# Designing a minibinder against an Actinomycetes polyketide cyclase

The target is a polyketide cyclase from Actinomycetes, possibly one domain of the full protein.

Target sequence: MSTERDVSTEREFYAEVLIDAPPERVWAVLTDFRHLAAASPELLAMTPVKPGGLRRGQWYIGWNRRKVVVWPTRNVIDDVAAPSRLSWVTTTSGARWSFELLTEDGGTRLVQRRSVPRQLTAMGKLFAGLLLGGGAQHADELESSTEPTLAHLKRVAEAG

Starting design: EEEEMASLPALFIKAIRKLADIDDDDDDDDDSDERADKIWDFLSFIFIGIVLFLFLRRRRRRR

This is the structural model for those sequences.
Amino acid sequence: MSTERDVSTEREFYAEVLIDAPPERVWAVLTDFRHLAAASPELLAMTPVKPGGLRRGQWYIGWNRRKVVVWPTRNVIDDVAAPSRLSWVTTTSGARWSFELLTEDGGTRLVQRRSVPRQLTAMGKLFAGLLLGGGAQHADELESSTEPTLAHLKRVAEAG
Amino acid sequence: EEEEMASLPALFIKAIRKLADIDDDDDDDDDSDERADKIWDFLSFIFIGIVLFLFLRRRRRRR
Repeated sequence: MSTERDVSTEREFYAEVLIDAPPERVWAVLTDFRHLAAASPELLAMTPVKPGGLRRGQWYIGWNRRKVVVWPTRNVIDDVAAPSRLSWVTTTSGARWSFELLTEDGGTRLVQRRSVPRQLTAMGKLFAGLLLGGGAQHADELESSTEPTLAHLKRVAEAG
Repeated sequence: EEEEMASLPALFIKAIRKLADIDDDDDDDDDSDERADKIWDFLSFIFIGIVLFLFLRRRRRRR
């Protein structure tokens, strides 16, 4: 069966939250990656690599912790349209992370999606199996942490 | 020691910045991305291995 042979990291995760703040404020909070790291049990930091700040083609080293293991990931920004869209690909796994800000009466709707390709690289399969407890379990844990992440961003954005 | 472990992220960042410079200098997008992925995987695997080695070396100090 394909799930047993292909690590089941082919799930898409979706979450959204309504934030009582204008899109520019939500954007400033979202793009200050210290807030994402503070909300995440796994992400410690995002360190930019190239000059020019947040831009398409920028690389971020994502410092991640799970249990006692810390590992870096390469995150390549592939879409930036302030204040409405931000996405990157984590090249180690091929996972794509997307955020979209939609203006609504009374605030901003922040939508988060994560998609993972059906096939991981050979190294990604080894990494997922050895370090992360299998792709399906890791994907489930990421999905369960998505709601706290958006709730944290909402709290920060509304406090300003 | 502690200072060696603290400097490992800085050394890793320097290596990755050199990789990123090579990627920018090479105007071939597709082949360059695959090489960057492979080199990244190699460097990160080495980084993790060194961190684990130093961690286990520290634990041996307890006996």

All structures and outcomes here are computed, so "better" and "poorer" describe predicted interfaces and never a measured affinity.

The 63-residue binder lays two helices against a largely hydrophobic set of target strands. From the first helix, Pro9, Phe12, Ile13, Ile16, Leu19 and Ala20 cover a patch formed by the target's Val49, Trp59, Ile61 and Trp63, while Arg17 hydrogen-bonds to the target backbone at Pro48 and Val49. In the connecting loop, Asp23 and Asp24 form salt bridges with the target's Lys50. From the second helix, Trp40, Phe47 and Ile48 gather around the target's Pro72, and Asp37 pairs with its Arg74.

Each mutant is made from, and compared with, the parent sequence, meaning the best design so far. Edits always refer to binder residues.

Mutant 1. Trp40Phe is a better predicted binder. The old indole on the second helix lies against the target's Ile61, Pro72, Thr73 and Arg74, and the smaller phenyl ring reaches the same residues. Nearby, the binder's Phe12 loses touch with target Ile61, and its Ile48 with target Pro72. The contacts do not explain the gain, though a compact ring may fit more comfortably. Phe40 is carried forward.

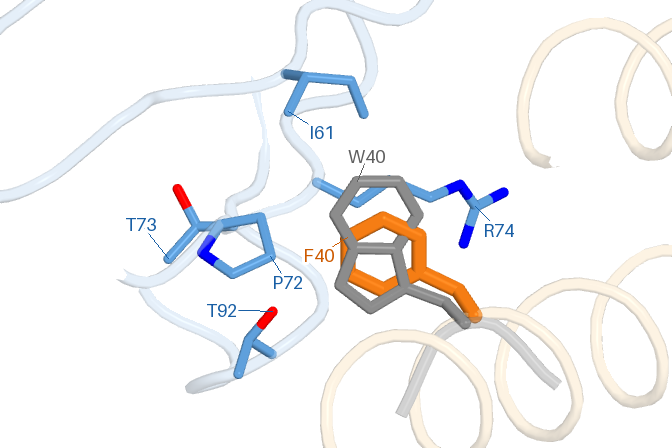
Trp40Phe beside the target's Ile61, Pro72, Thr73, Arg74 and Thr92, with the old side chain gray, the new one orange and target residues blue. Each close-up shows one of several predicted models, with close polar atoms joined by dashes; a bond that most other predictions lack is treated as absent in the text.

Mutant 2. Asp23Tyr + Asp37Asn gives a better predicted binder. In the loop, Tyr23 gives up the aspartate's contacts with the target's Lys50 and Trp59. On the second helix, Asn37 trades a salt bridge with target Arg74 for hydrogen bonds to target Thr91, including its backbone, and the binder's Asp33 takes over Arg74. An amide can donate as well as accept hydrogen bonds, which plausibly suits this spot, but neither edit is tested alone. Both join the parent sequence.

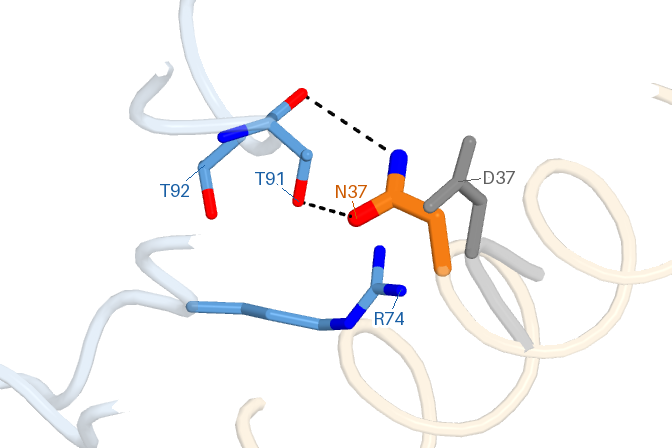
Asp37Asn with the target's Arg74, Thr91 and Thr92.

Mutant 3. With Ile16Trp + Ile48Val, the design is a far poorer predicted binder, and no reliable bound arrangement emerges. In the parent sequence, Ile16 nestles among the target's Val49, Trp59 and Ile61, and Ile48 rests on its Trp71 and Pro72. Tryptophan may be too bulky for the first site, while valine shortens the reach at the second. Both edits are dropped.

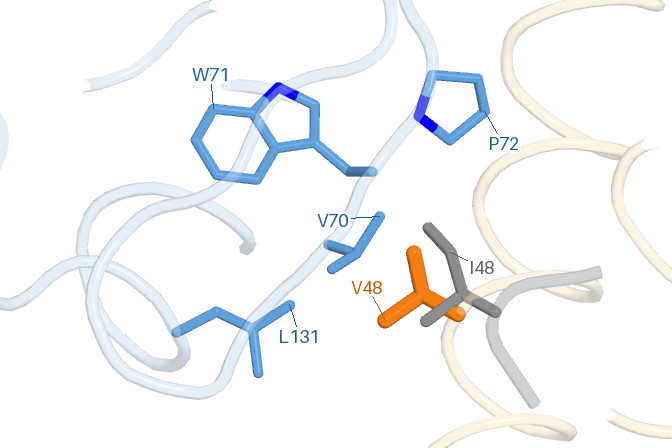
Ile48Val near the target's Val70, Trp71, Pro72 and Leu131.

Mutant 4. Phe12Met + Arg17Leu + Ala20Lys + Asp24Glu is a much poorer predicted binder. The model cannot place it with confidence, so only the old contacts can guide us. The edits remove an aromatic ring from the target's Ile61, Trp63 and Pro72, take away the arginine that bonds to its backbone, put a positive charge beside its Lys50, and lengthen the acid paired with that lysine. Any of these could contribute, and none is kept.

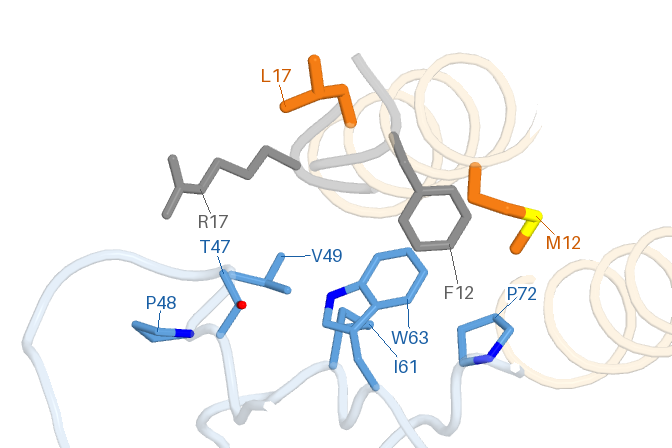
Phe12Met and Arg17Leu with the target's Pro48, Val49, Ile61, Trp63 and Pro72.

Mutant 5. Phe12His + Asp33Asn makes a far poorer predicted binder. His12 still touches the target's Ile61, Trp63 and Pro72, but it brings polar nitrogens into a greasy site, where shedding water is probably costly. Asn33 reduces the salt bridge with target Arg74 to a hydrogen bond. The binder's Ile13 and Phe47 also lose contacts. The parent sequence stays as it is.

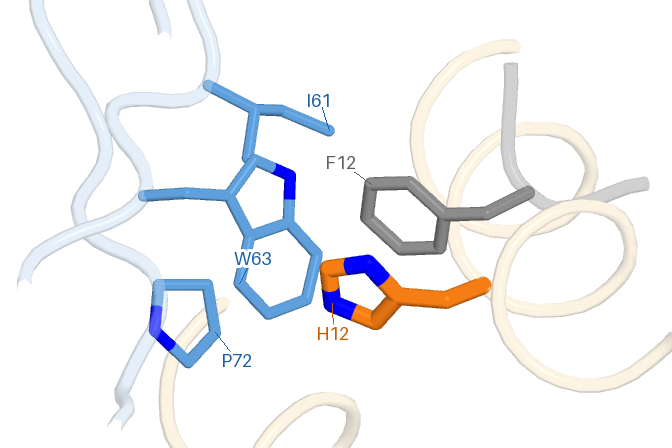
Phe12His against the target's Ile61, Trp63 and Pro72.

Mutant 6. Ala20Gly + Asp24Pro leaves predicted binding about the same. Ala20 had rested on the target's Lys50 and Trp59, and Asp24 had paired with Lys50, whereas the replacements only graze the surface. The binder's loop seems to compensate: Tyr23 makes a backbone hydrogen bond with Lys50 and leans on Trp59, and Asp25 supplies a new salt bridge. Neither edit is adopted.

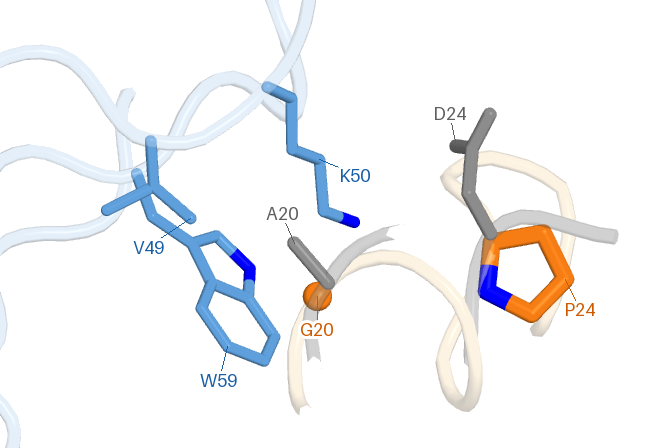
Ala20Gly and Asp24Pro near the target's Val49, Lys50 and Trp59.

Mutant 7. Phe12His + Ala15Leu is a much poorer predicted binder. Position 15 has no stable contact with the target as either residue. His12 again keeps the phenylalanine's neighbors, and again the binder's Ile13 slips off target Thr47 and Trp63. With the same result alongside two different partner edits, histidine is the likely cause, suggesting that this site needs a nonpolar ring. The mutant is set aside.

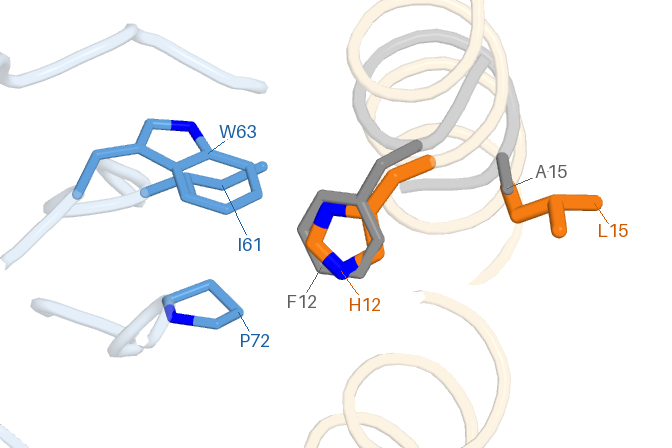
Phe12His and Ala15Leu, with the target's Ile61, Trp63 and Pro72.

Mutant 8. Ser44Phe yields a far poorer predicted binder, with no dependable model of the complex. Ser44, on the second helix, sits directly against the target's Pro72. Because this is a lone edit, the loss belongs to position 44. A phenyl ring probably finds no room there and keeps the helix from settling onto the target. Serine stays.

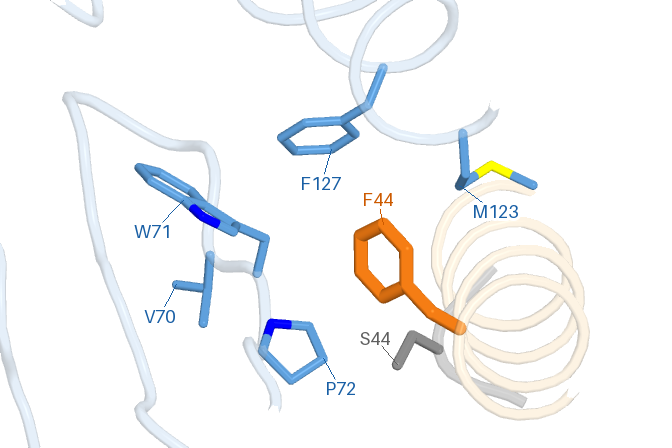
Ser44Phe among the target's Val70, Trp71, Pro72, Met123 and Phe127.

Mutant 9. Pro9Lys + Ala36Gly + Asn37Leu + Ile48Ala is a poorer predicted binder. Lys9 keeps contact with the target's Trp63, but Gly36 no longer reaches its Trp59. Leu37 touches target Thr91 without the asparagine's hydrogen bonds, and Ala48 leaves target Trp71 and Pro72 for Phe127. New contacts from the binder's Phe47 and Phe55 to target Val70 and Val68 apparently fail to make up the difference. The losses cannot be separated, and all the edits are discarded.

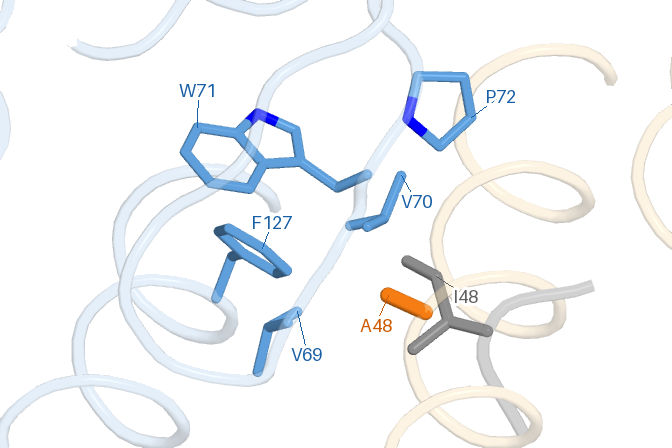
Ile48Ala with the target's Val69, Val70, Trp71, Pro72 and Phe127.

Mutant 10. Ile16Val is neither a better nor a poorer predicted binder. Valine is one carbon smaller but still branched and hydrophobic, and it meets the same Val49, Trp59 and Ile61 on the target. The binder's Asp24 loses some packing against target Lys50. The site evidently tolerates a little trimming, though the parent sequence retains Ile16.

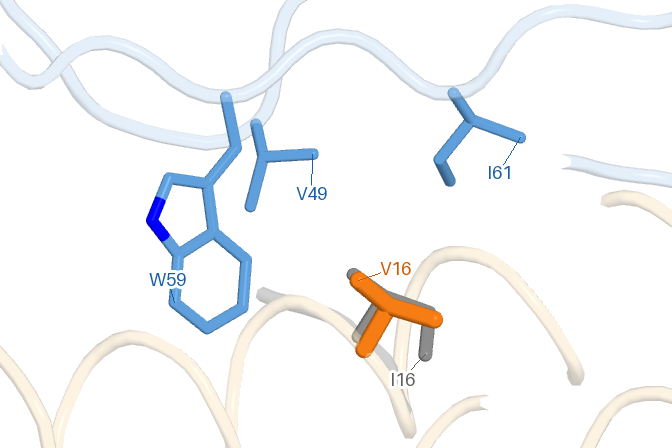
Ile16Val against the target's Val49, Trp59 and Ile61.

Mutant 11. Arg17Leu + Phe55Ala produces a poorer predicted binder. Leu17 still touches the target's Val49, but its hydrocarbon side chain cannot replace the arginine's hydrogen bonds to the backbone of Pro48 and Val49. The binder's Asp24 also loses its salt bridge with target Lys50. Position 55 makes no lasting contact before or after, so losing the arginine is the likelier explanation. Neither edit goes forward.

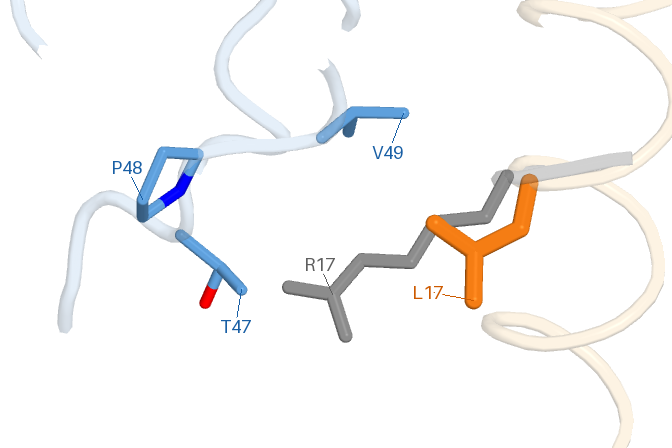
Arg17Leu beside the target's Thr47, Pro48 and Val49.

Mutant 12. Asp30Glu makes no real difference to predicted binding. This second-helix position has no regular partner on the target with either acid, and the charge is preserved. A new contact between the binder's Phe45 and target Met123 brings no clear benefit. The parent sequence keeps Asp30.

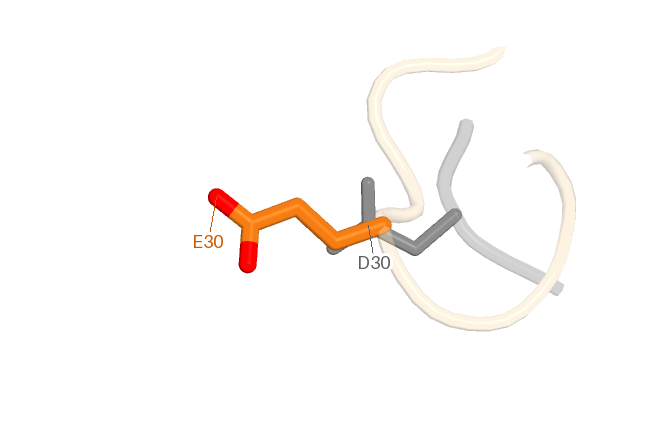
Asp30Glu, with no target residue close enough to be drawn.

Mutant 13. Pro9Met + Asp27Trp + Asp41Ile + Phe55His is a better predicted binder. Met9 stays on the target's Trp63, offering a flexible hydrophobic chain and a backbone better suited to a helix than proline's. Trp27 remains out of steady contact, and Ile41, like the aspartate, only brushes target Thr92. His55 gains a contact with target Val68. The binder's Phe40 and Phe47 add contacts with target Thr92 and Val70, while its Ile48 leaves Pro72. Broader packing may explain the gain, but no single edit can claim it. All four enter the parent sequence.

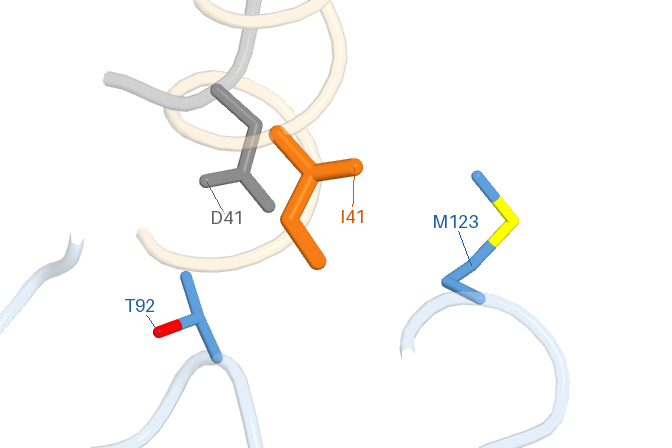
Asp41Ile near the target's Thr92 and Met123.

Mutant 14. Ile16Val + Phe42Leu is about as good a predicted binder as the parent sequence. Val16 once more preserves the packing on the target's Val49, Trp59 and Ile61, and position 42 has no consistent target contact either way. The binder's Asp24 picks up a salt bridge with target Arg55, to no evident advantage. The edits are not retained.

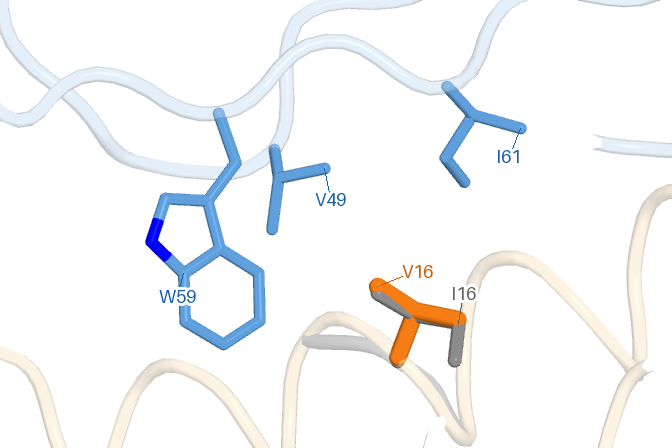
Ile16Val with the target's Val49, Trp59 and Ile61.

Mutant 15. Met9Phe + Ser44Tyr + Ile48Val + Leu52Val is a far poorer predicted binder. Where serine touched only the target's Pro72, Tyr44 also reaches Trp71, Phe127 and Leu131. Yet Phe9 loses target Trp63, Val48 loses target Trp71 and Leu131, and Val52 loses a faint contact with target Val69. The binder's Phe12, Ile13 and Ile16 each shed a contact too. Together with mutant 8, this suggests that a ring at 44 wedges the binder out of position, although the other edits may contribute. None is carried forward.

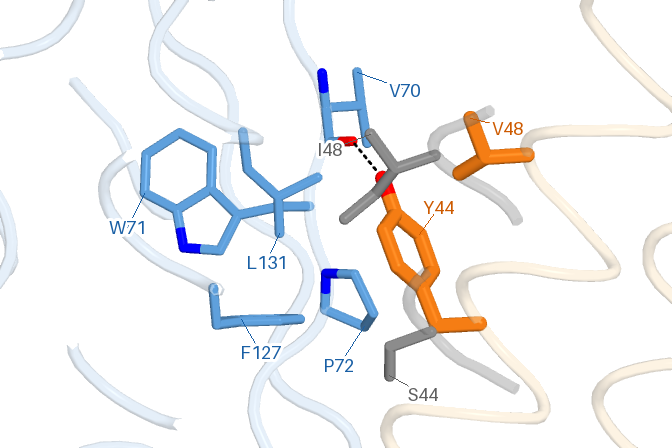
Ser44Tyr and Ile48Val among the target's Val70, Trp71, Pro72, Phe127 and Leu131.

Mutant 16. Ile13Leu is a comparable predicted binder. On the first helix, isoleucine touches the target's Thr47 and Trp63, while leucine keeps Thr47 and exchanges Trp63 for Ile61. The side chains have the same size and similar hydrophobicity, so the patch seems to accept either branching pattern. Ile13 remains.

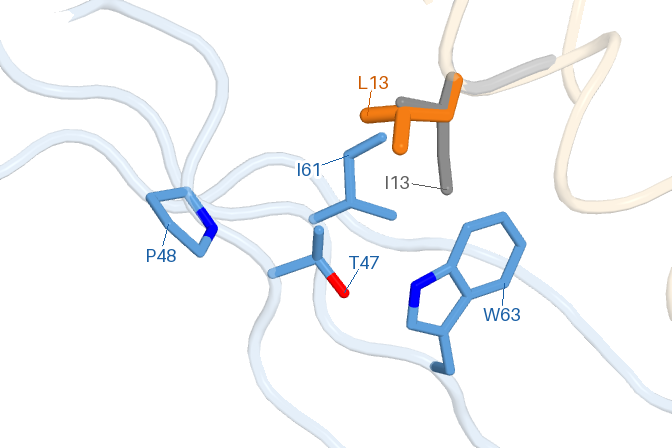
Ile13Leu with the target's Thr47, Pro48, Ile61 and Trp63.

Mutant 17. Lys18Glu + Trp27Glu + Asp30Glu + Ile50Lys leaves predicted binding essentially unchanged. None of these positions holds a steady contact with the target before or after, which probably explains why even a charge reversal is tolerated. The binder's Ile41 and Phe45 gain contacts with target Thr92 and Leu126 without a clear effect. The parent sequence stands.

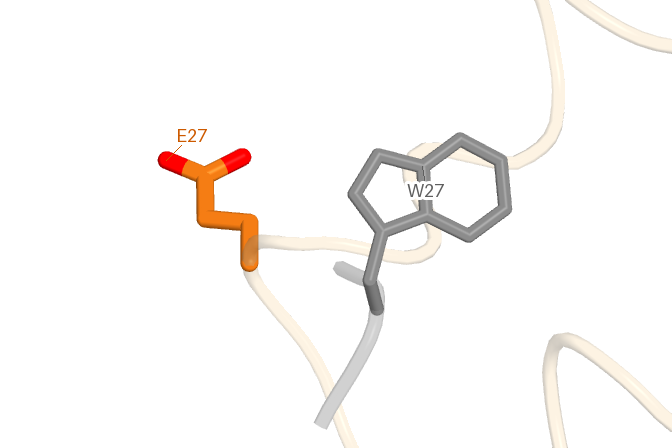
Trp27Glu, with the old binder laid onto the new pose and no target residue close enough to be drawn.

The best design is mutant 13, which carries Pro9Met + Asp23Tyr + Asp27Trp + Asp37Asn + Trp40Phe + Asp41Ile + Phe55His. It is a far better predicted binder than the starting design, and its interface is modelled with confidence.

Final design: EEEEMASLMALFIKAIRKLADIYDDDWDDDDSDERANKIFIFLSFIFIGIVLFLHLRRRRRRR

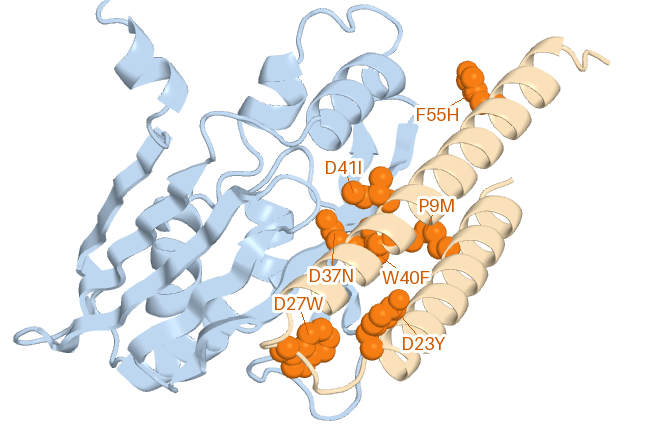
The whole final complex, with the target pale blue, the binder pale orange and side chains that differ from the start as orange spheres.

On the first helix, the predictions favor nonpolar side chains over the target's Val49, Trp59, Ile61 and Trp63. That means phenylalanine at binder position 12, isoleucine or leucine at 13, and isoleucine or valine at 16. Arginine at 17 appears to secure this helix to the target backbone.

On the second helix, they favor phenylalanine over tryptophan at 40 and a small residue such as serine at 44, both against the target's Pro72. Phe47 and Ile48 extend the hydrophobic surface toward target Val70, Trp71 and Leu131. At the polar edge, the best design pairs Asp33 with target Arg74 and Asn37 with target Thr91. Its Met9 and His55 add contacts at the ends, though these polar and end positions were only edited in combination.

The clearest things to avoid are a bulky ring at 44 and histidine at 12. Tryptophan at 16, leucine at 17 and smaller residues at 48 also appear only in poorer predicted binders, always alongside other edits. Binder positions 18, 27, 30, 42 and 50 lie outside the steady interface and seem to offer room for variation.